Reshaping a minibinder for a DsbD N-terminal domain protein

The starting design is a 73-residue minibinder that rests two helices and a long loop against its target, a Flavobacteriaceae protein containing a thiol:disulfide interchange protein DsbD N-terminal domain.

Target sequence: MSFYNIIWCLLFSLLCCQQKQFVRLVDDDIKINKQDEVISITIPFEILEGYHIQALSETLDNLIPTEITFDPPYGSHVIKYEFVNVHYDTVILNKITHRVLSKEFDVIVTLKYDRDVEHKNLKLEGNLYYQTCNDRQCFFPRMYSFGVTF

Starting design: QTLAEAFTLEYIRRRYRNPGPNAPYFFGEPFTIEELRRRIRVLEQLKKEDPENRGDYEFYQRHLEEQLRKLEQ

Computed backbone of the complex, before any changes:
């Protein structure tokens, strides 16, 4: 094994061993729809292949449901949000059946501007809280911080 | 391996940073009040020793505290 192969293997191993997040925001597919003082933002998420995250409601006491929170820009507030286009799967883990999310899902968040506030180049920040499993076991729960400029 | 052995400060620090498919997890049965309190104590220490992942620890701790509240009603 050559010196360069050893260095390359070490660098590749460092990258592969640092799996922090199992979900990502798909920036290119964000959709923004404005109607008067109301803004609807569709935030697409992708779940890493081979993994799934817990559903929105608890099915087992020791599994942690998926949650999302938003920090709206100053001068606005969240009216509502909804998980949509959610692909549900059923898995068996340690002989127990439970429902999970896989592949992808969207969150539509609806914001309303307060009156007389400038509405340019705003950023919606948020956190997705989730617990990932594969076919054999579940991982430590995660917080995924994200931002959307609109 | 047992859940008690898996949820120690040293074990979580090693396995969390390299979480592969072998990260142990307990399913099916709710934790006892004693185990919930023990896990909350471990999470408090993890927040001090590993602040970069404080958000993950706070998320799990909120879940355990909710379970504890339900049992102590």
């Amino acid at each position: 094994m050559s010196f360069y192969n050893i260095i390359w293997c070490l660098l590749f191993s460092l990258l592969c061993c640092q799996q922090k997040q199992f979900v990502r925001l798909v920036d290119d597919d964000i959709k923004i729809n404005k109607q008067d003082e109301v803004i609807s933002i569709t935030i697409p998420f992708e779940i890493l292949e081979g993994y799934h995250i817990q559903a929105l409601s608890e099915t087992l006491d020791n599994l942690i449901p998926t949650e999302i929170t938003f920090d709206p820009p100053y001068g606005s507030h969240v009216i509502k949000y909804e998980f949509v286009n959610v692909h549900y799967d059923t898995v068996i883990l340690n002989k127990i059946t439970h429902r999970v999310l896989s592949k992808e899902f969207d969150v539509i968040v609806t914001l309303k501007y307060d009156r007389d506030v400038e509405h340019k180049n705003l950023k919606l920040e948020g956190n997705l809280y989730y617990q990932t499993c594969n076919d054999r076991q579940c991982f430590f729960p995660r917080m995924y911080s994200f931002g959307v400029t609109f | 391996q047992t859940l008690a052995e898996a949820f120690t400060l040293e074990y979580i620090r090693r396995r969390y940073r390299n979480p592969g498919p072998n990260a142990p997890y307990f399913f099916g049965e709710p934790f006892t009040i004693e185990e919930l309190r023990r896990r909350i104590r471990v999470l408090e220490q993890l927040k001090k020793e590993d602040p970069e992942n404080r958000g993950d620890y706070e998320f799990y701790q909120r879940h355990l505290e909710e379970q504890l509240r339900k049992l102590e009603q």

The binder's first helix lies on target F140, while its loop runs past target N62, L63 and Q137 to F139. Its third helix covers target I64, Y129 and P141 and forms salt bridges with target K20 and E67. All structures and binding effects here are computational predictions, with no experimental measurements behind them.

1. What does N53L do to a loop asparagine that hydrogen-bonds to target K20? Predicted binding is stronger, and this becomes the running best. Leucine gives up the bond and packs on target Q19. Binder Y11 and R15 gain contact with target F140, while F7 loses it and Y16 loses its bond to target K20. The gain may reflect this resettling as well as the leucine's own packing.

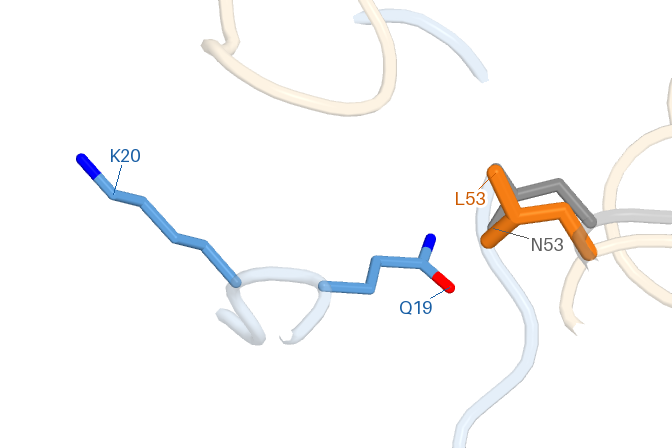
N53L beside target Q19 and K20, with the old side chain gray, the new one orange and target residues blue. These views use one predicted model apiece and draw its polar contacts as dashes; the text follows the consensus of the predictions, so the two can differ.

2. How do L53T and F59H fare, when the leucine touches target Q19 and the third-helix phenylalanine touches target I64, E67, Y129, Y130 and P141? The pair is expected to reduce affinity and is dropped. Threonine finds no lasting contact, and histidine keeps only target Y129. Lost nonpolar packing is the likely cause, though the two effects cannot be separated.

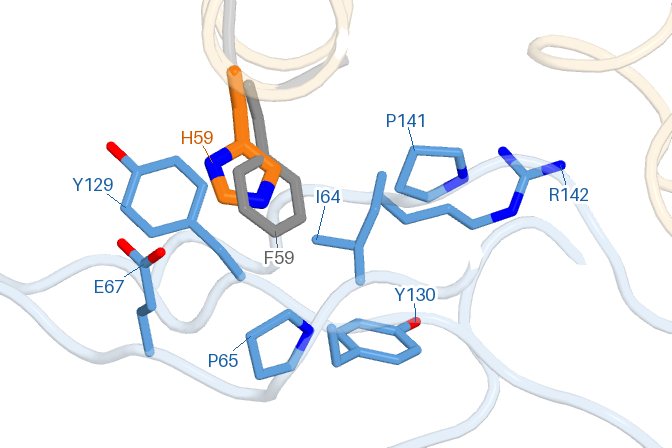
F59H with target I64, P65, E67, Y129, Y130, P141 and R142.

3. What follows from G20K, at a loop glycine that grazes target F139? Predicted binding is far weaker, and the change is discarded. The variant cannot be placed reliably, so contacts offer no explanation. A long, positive side chain may be unwelcome near target K20 and R142.

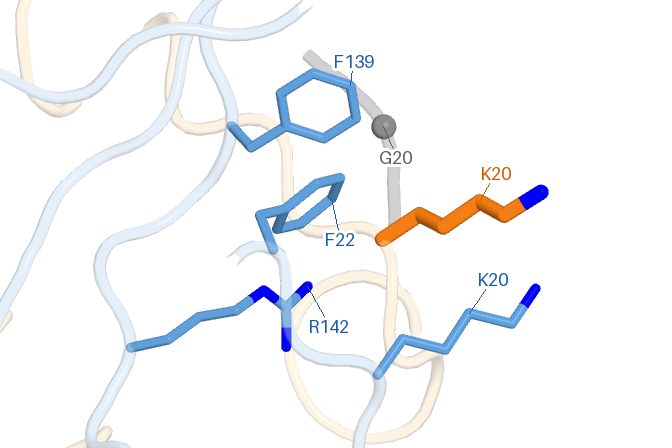
G20K laid onto the earlier design's pose, with target K20, F22, F139 and R142.

4. What about R15Q, where the first-helix arginine packs on target F140 and bonds to target R142 through its backbone? Predicted binding is about the same, so arginine stays. Glutamine makes both contacts, suggesting that neither needs the positive charge.

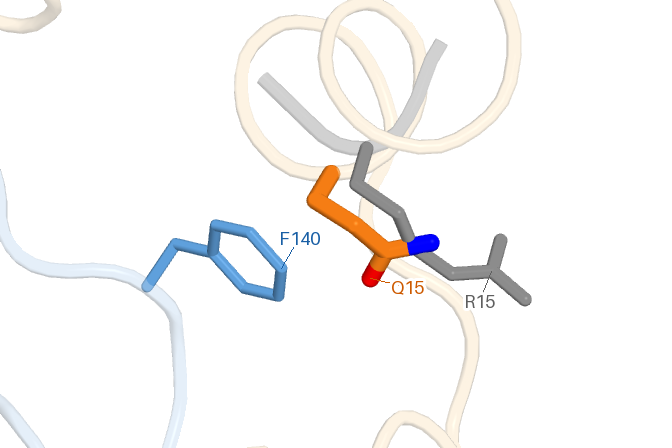
R15Q next to target F140.

5. And if that arginine changes through R15G, alongside D56S in the third helix, where aspartate bonds to target Q19 and the M143 backbone and packs on target R142 and M143? The variant is predicted to bind more tightly and becomes the running best. Glycine keeps the backbone bond to target R142, and serine still packs on that residue and bonds to the M143 backbone. Smaller side chains may ease the fit, but neither change can be credited alone.

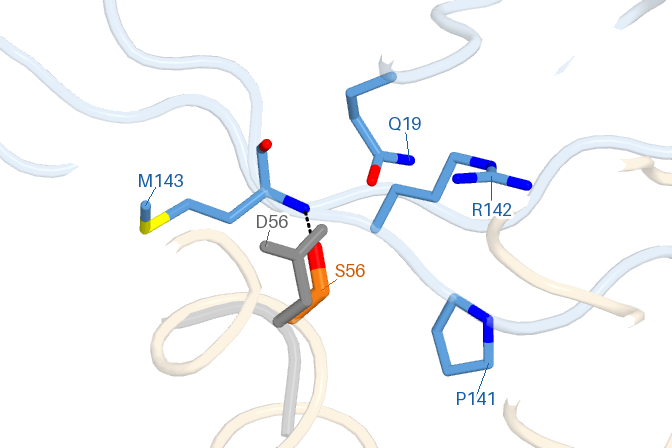
D56S among target Q19, P141, R142 and M143.

6. How does G20D play out, with the glycine lightly touching target Q137 and F139? Expected affinity hardly moves, and glycine is retained. Aspartate only brushes target Q137. Since this side chain is tolerated, lysine's effect probably came from its charge or length.

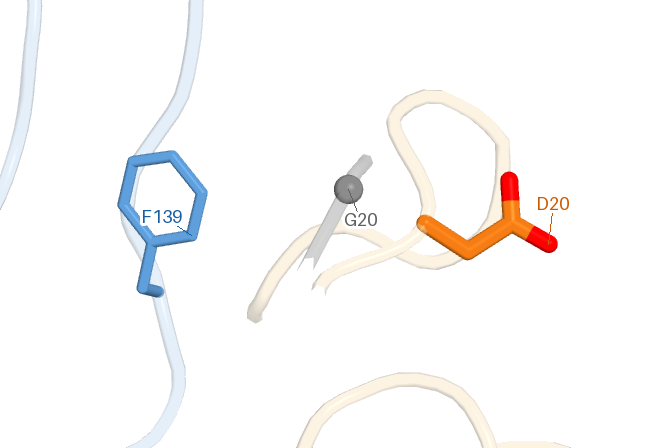
G20D near target F139.

7. What comes of I12V and G15Q in the first helix, where isoleucine packs on target F140 and the glycine backbone bonds to target R142? The modelled interface is about as good as before, and neither is adopted. Both new residues pack on target F140 and the backbone bond survives, so this edge seems flexible about side-chain size.

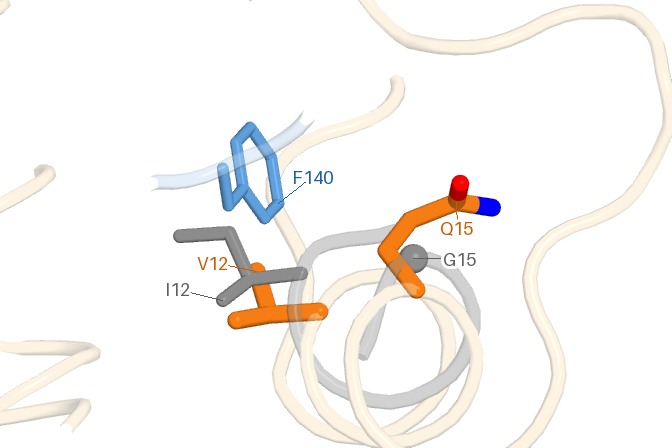
G15Q and I12V beside target F140.

8. What is the effect of Y11V, at another first-helix residue resting on target F140? Predicted binding is essentially unchanged, and tyrosine remains. Valine scarcely reaches the target ring, which suggests that this contact contributes little.

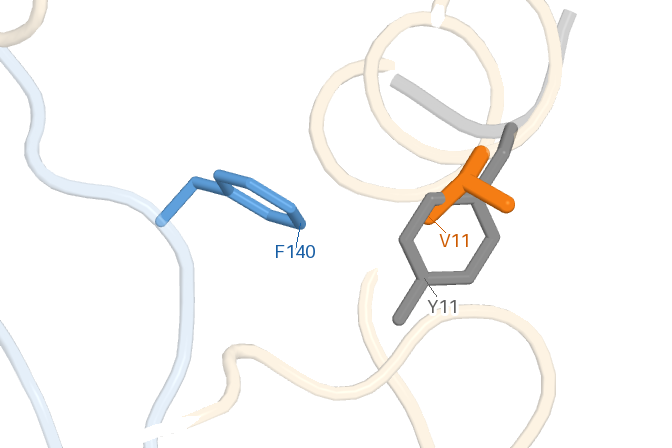
Y11V next to target F140.

9. Where does F27M lead, replacing a loop ring that sits on target L93? No real shift in affinity is expected, so the running best stands. Methionine packs on target L93 and C138, apparently an adequate nonpolar substitute.

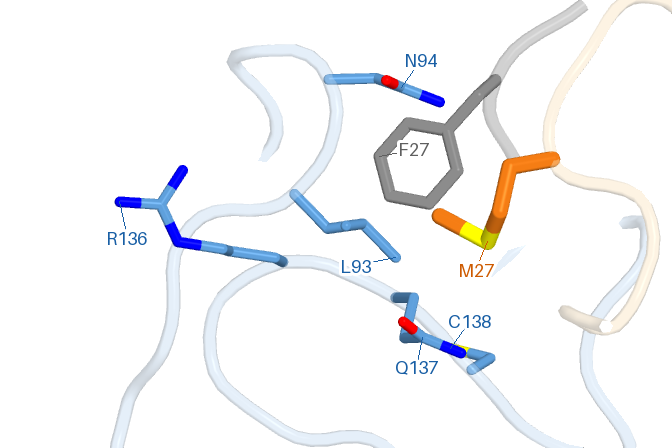
F27M with target L93, N94, R136, Q137 and C138.

10. What happens with G55Y, at a third-helix glycine just within reach of target Y129 and M143? This is expected to be a weaker binder and is set aside. Tyrosine does pack on target M143, so the contacts do not explain the loss. Its bulk may hinder the helix from seating closely.

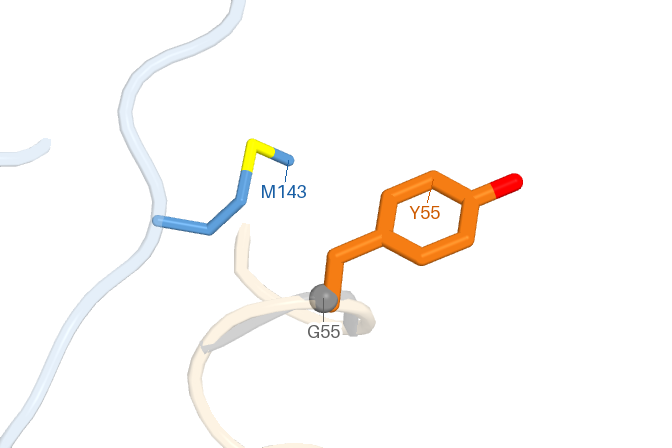
G55Y beside target M143.

11. How does the design respond to Y16G, when this first-helix tyrosine packs on target F140, P141 and R142 and hydrogen-bonds to the latter two? The modelled interface deteriorates sharply, and tyrosine is kept. Glycine makes only a backbone bond to target Q19. The tyrosine is probably an anchor, pairing a broad ring with a hydroxyl able to reach the target backbone.

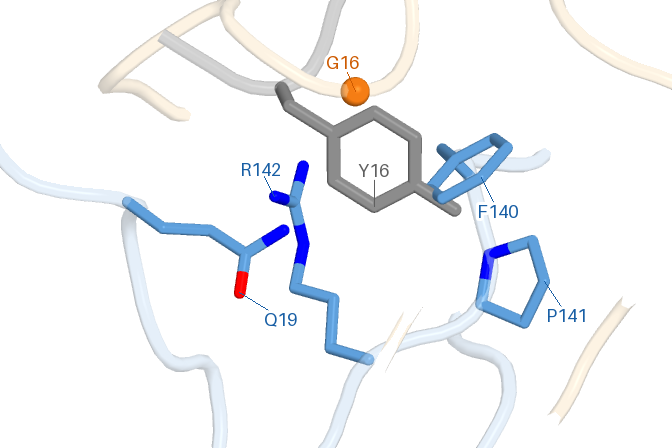
Y16G with target Q19, F140, P141 and R142.

12. What does F27Q make of the loop's contact with target L93? Predicted binding stays roughly level, and the change is not kept. Glutamine has no persistent partner, but the binder shifts, bringing its Y25 against target Q137 and its F26 against target C138 and F139. These contacts may offset the lost packing.

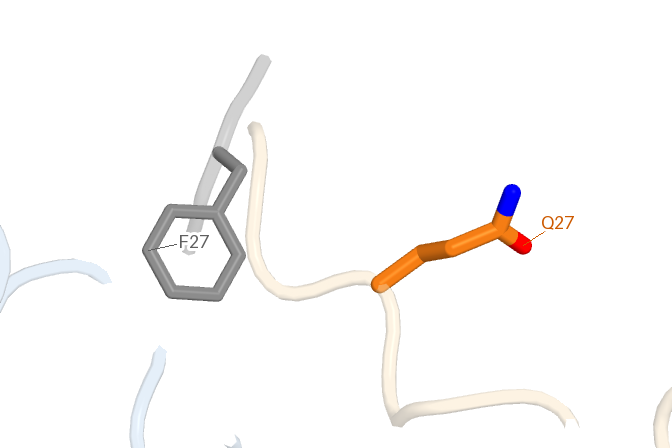
F27Q, with the old binder laid onto the new pose and no target residue close enough to draw.

13. What results from A23P and Y60D, where the loop alanine skims target C138 and the third-helix tyrosine packs on target F140 and P141? The variant is predicted to bind much more weakly and is dropped. No trustworthy pose emerges. A charge facing that nonpolar patch could be costly, as could a stiffened loop, and the trial cannot distinguish them.

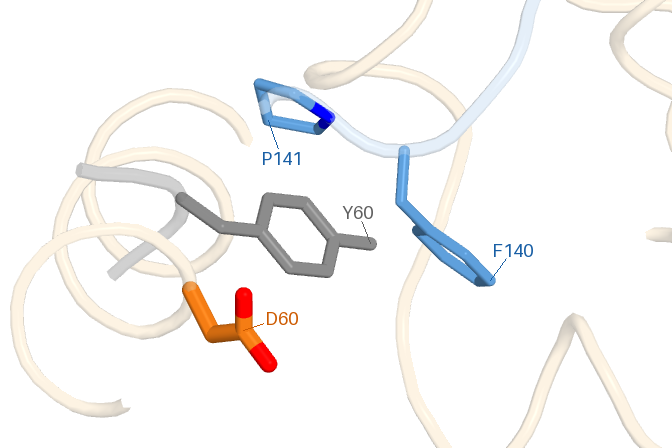
Y60D laid onto the earlier design's pose, with target F140 and P141.

14. What about F26P, at a loop phenylalanine only marginally in contact with target L63 and C138? This change is expected to enhance affinity and joins the running best. Proline packs on target F140 and its backbone bonds to target N62, while binder Y25 gains contact with target L63. Its rigid ring may hold the loop in a shape that fits here.

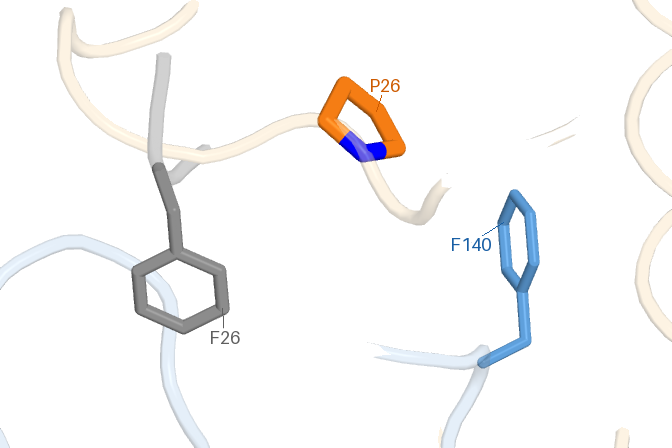
F26P near target F140, with the old binder laid onto the new pose.

15. How does F31L turn out, at a loop position with no regular target partner? Predicted binding is much as it was, and phenylalanine stays. Leucine just grazes target N62, and binder Q67 gains a hydrogen bond to that residue. The position seems peripheral.

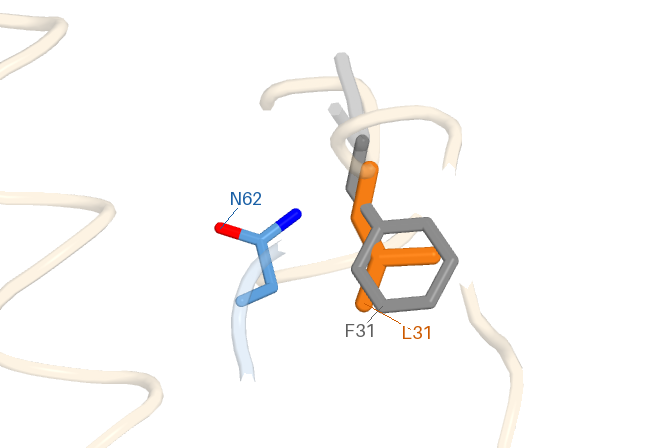
F31L near target N62.

16. What do E29K in the loop and Q67R in the third helix do, with both old residues at the fringe of target N62? Expected affinity is little changed, and neither is carried forward. The lysine backbone and the arginine both bond to target N62, while binder Y16 loses packing on target R142 and binder P19 on target F22. Gains and losses may cancel.

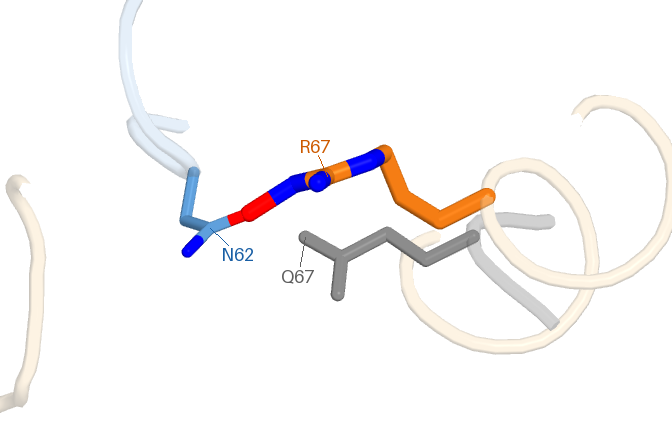
Q67R beside target N62.

17. What follows from I12M and R17D in the first helix, where isoleucine rests on target F140 and arginine brushes target C16 and C17? Predicted binding is weaker, so the running best stands. The binder shifts: methionine still touches target F140, and aspartate bonds to target Q131 and C138 and packs from C138 to F140. However, binder Y11 and Y16 leave target F140, and Y16 loses its bond to target P141. Displacing that tyrosine probably outweighs the gains, though neither change is isolated.

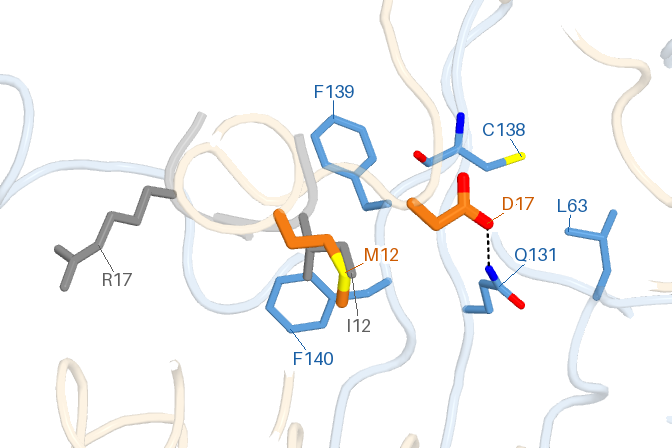
R17D and I12M with target L63, Q131, C138, F139 and F140, the old binder laid onto the new pose.

The best design overall comes from trial 14 and carries R15G, F26P, N53L and D56S. It is expected to be a far stronger binder than the starting design, and its interface is modelled with confidence.

Final design: QTLAEAFTLEYIRRGYRNPGPNAPYPFGEPFTIEELRRRIRVLEQLKKEDPELRGSYEFYQRHLEEQLRKLEQ

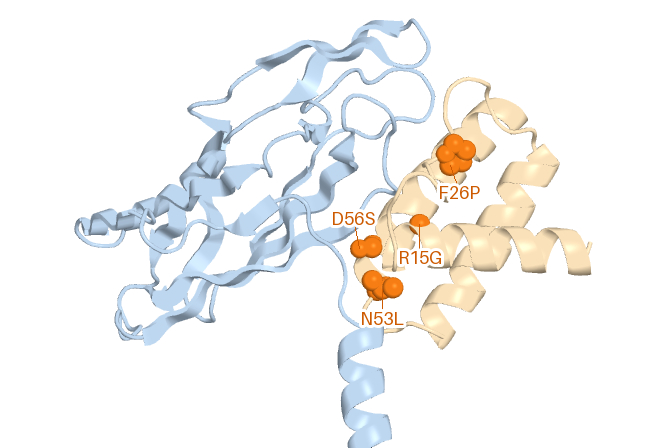
The whole final complex, with the target pale blue, the binder pale orange and side chains that differ from the start as orange spheres.

The predictions favor a binder that surrounds target F140 and P141 with rings. Tyrosine at binder position 16 has the clearest support, supplying both packing and a bond to the target backbone. Binder Y60 shares that patch and F59 extends it to target I64, Y129 and Y130, though both were changed only in pairs. Binder Y25, never varied, spans target N62, L63 and C138 to P141, with proline favored beside it at position 26.

Elsewhere on the binder, the predictions favor leucine at 53 against target Q19, and glycine at 15 together with serine at 56 near target R142. Positions 11, 27 and 31 tolerate the substitutions tried. The models argue against lysine at 20, a bulky ring at 55, polar replacements across the aromatic patch, and new contacts that come at the cost of dislodging binder Y16.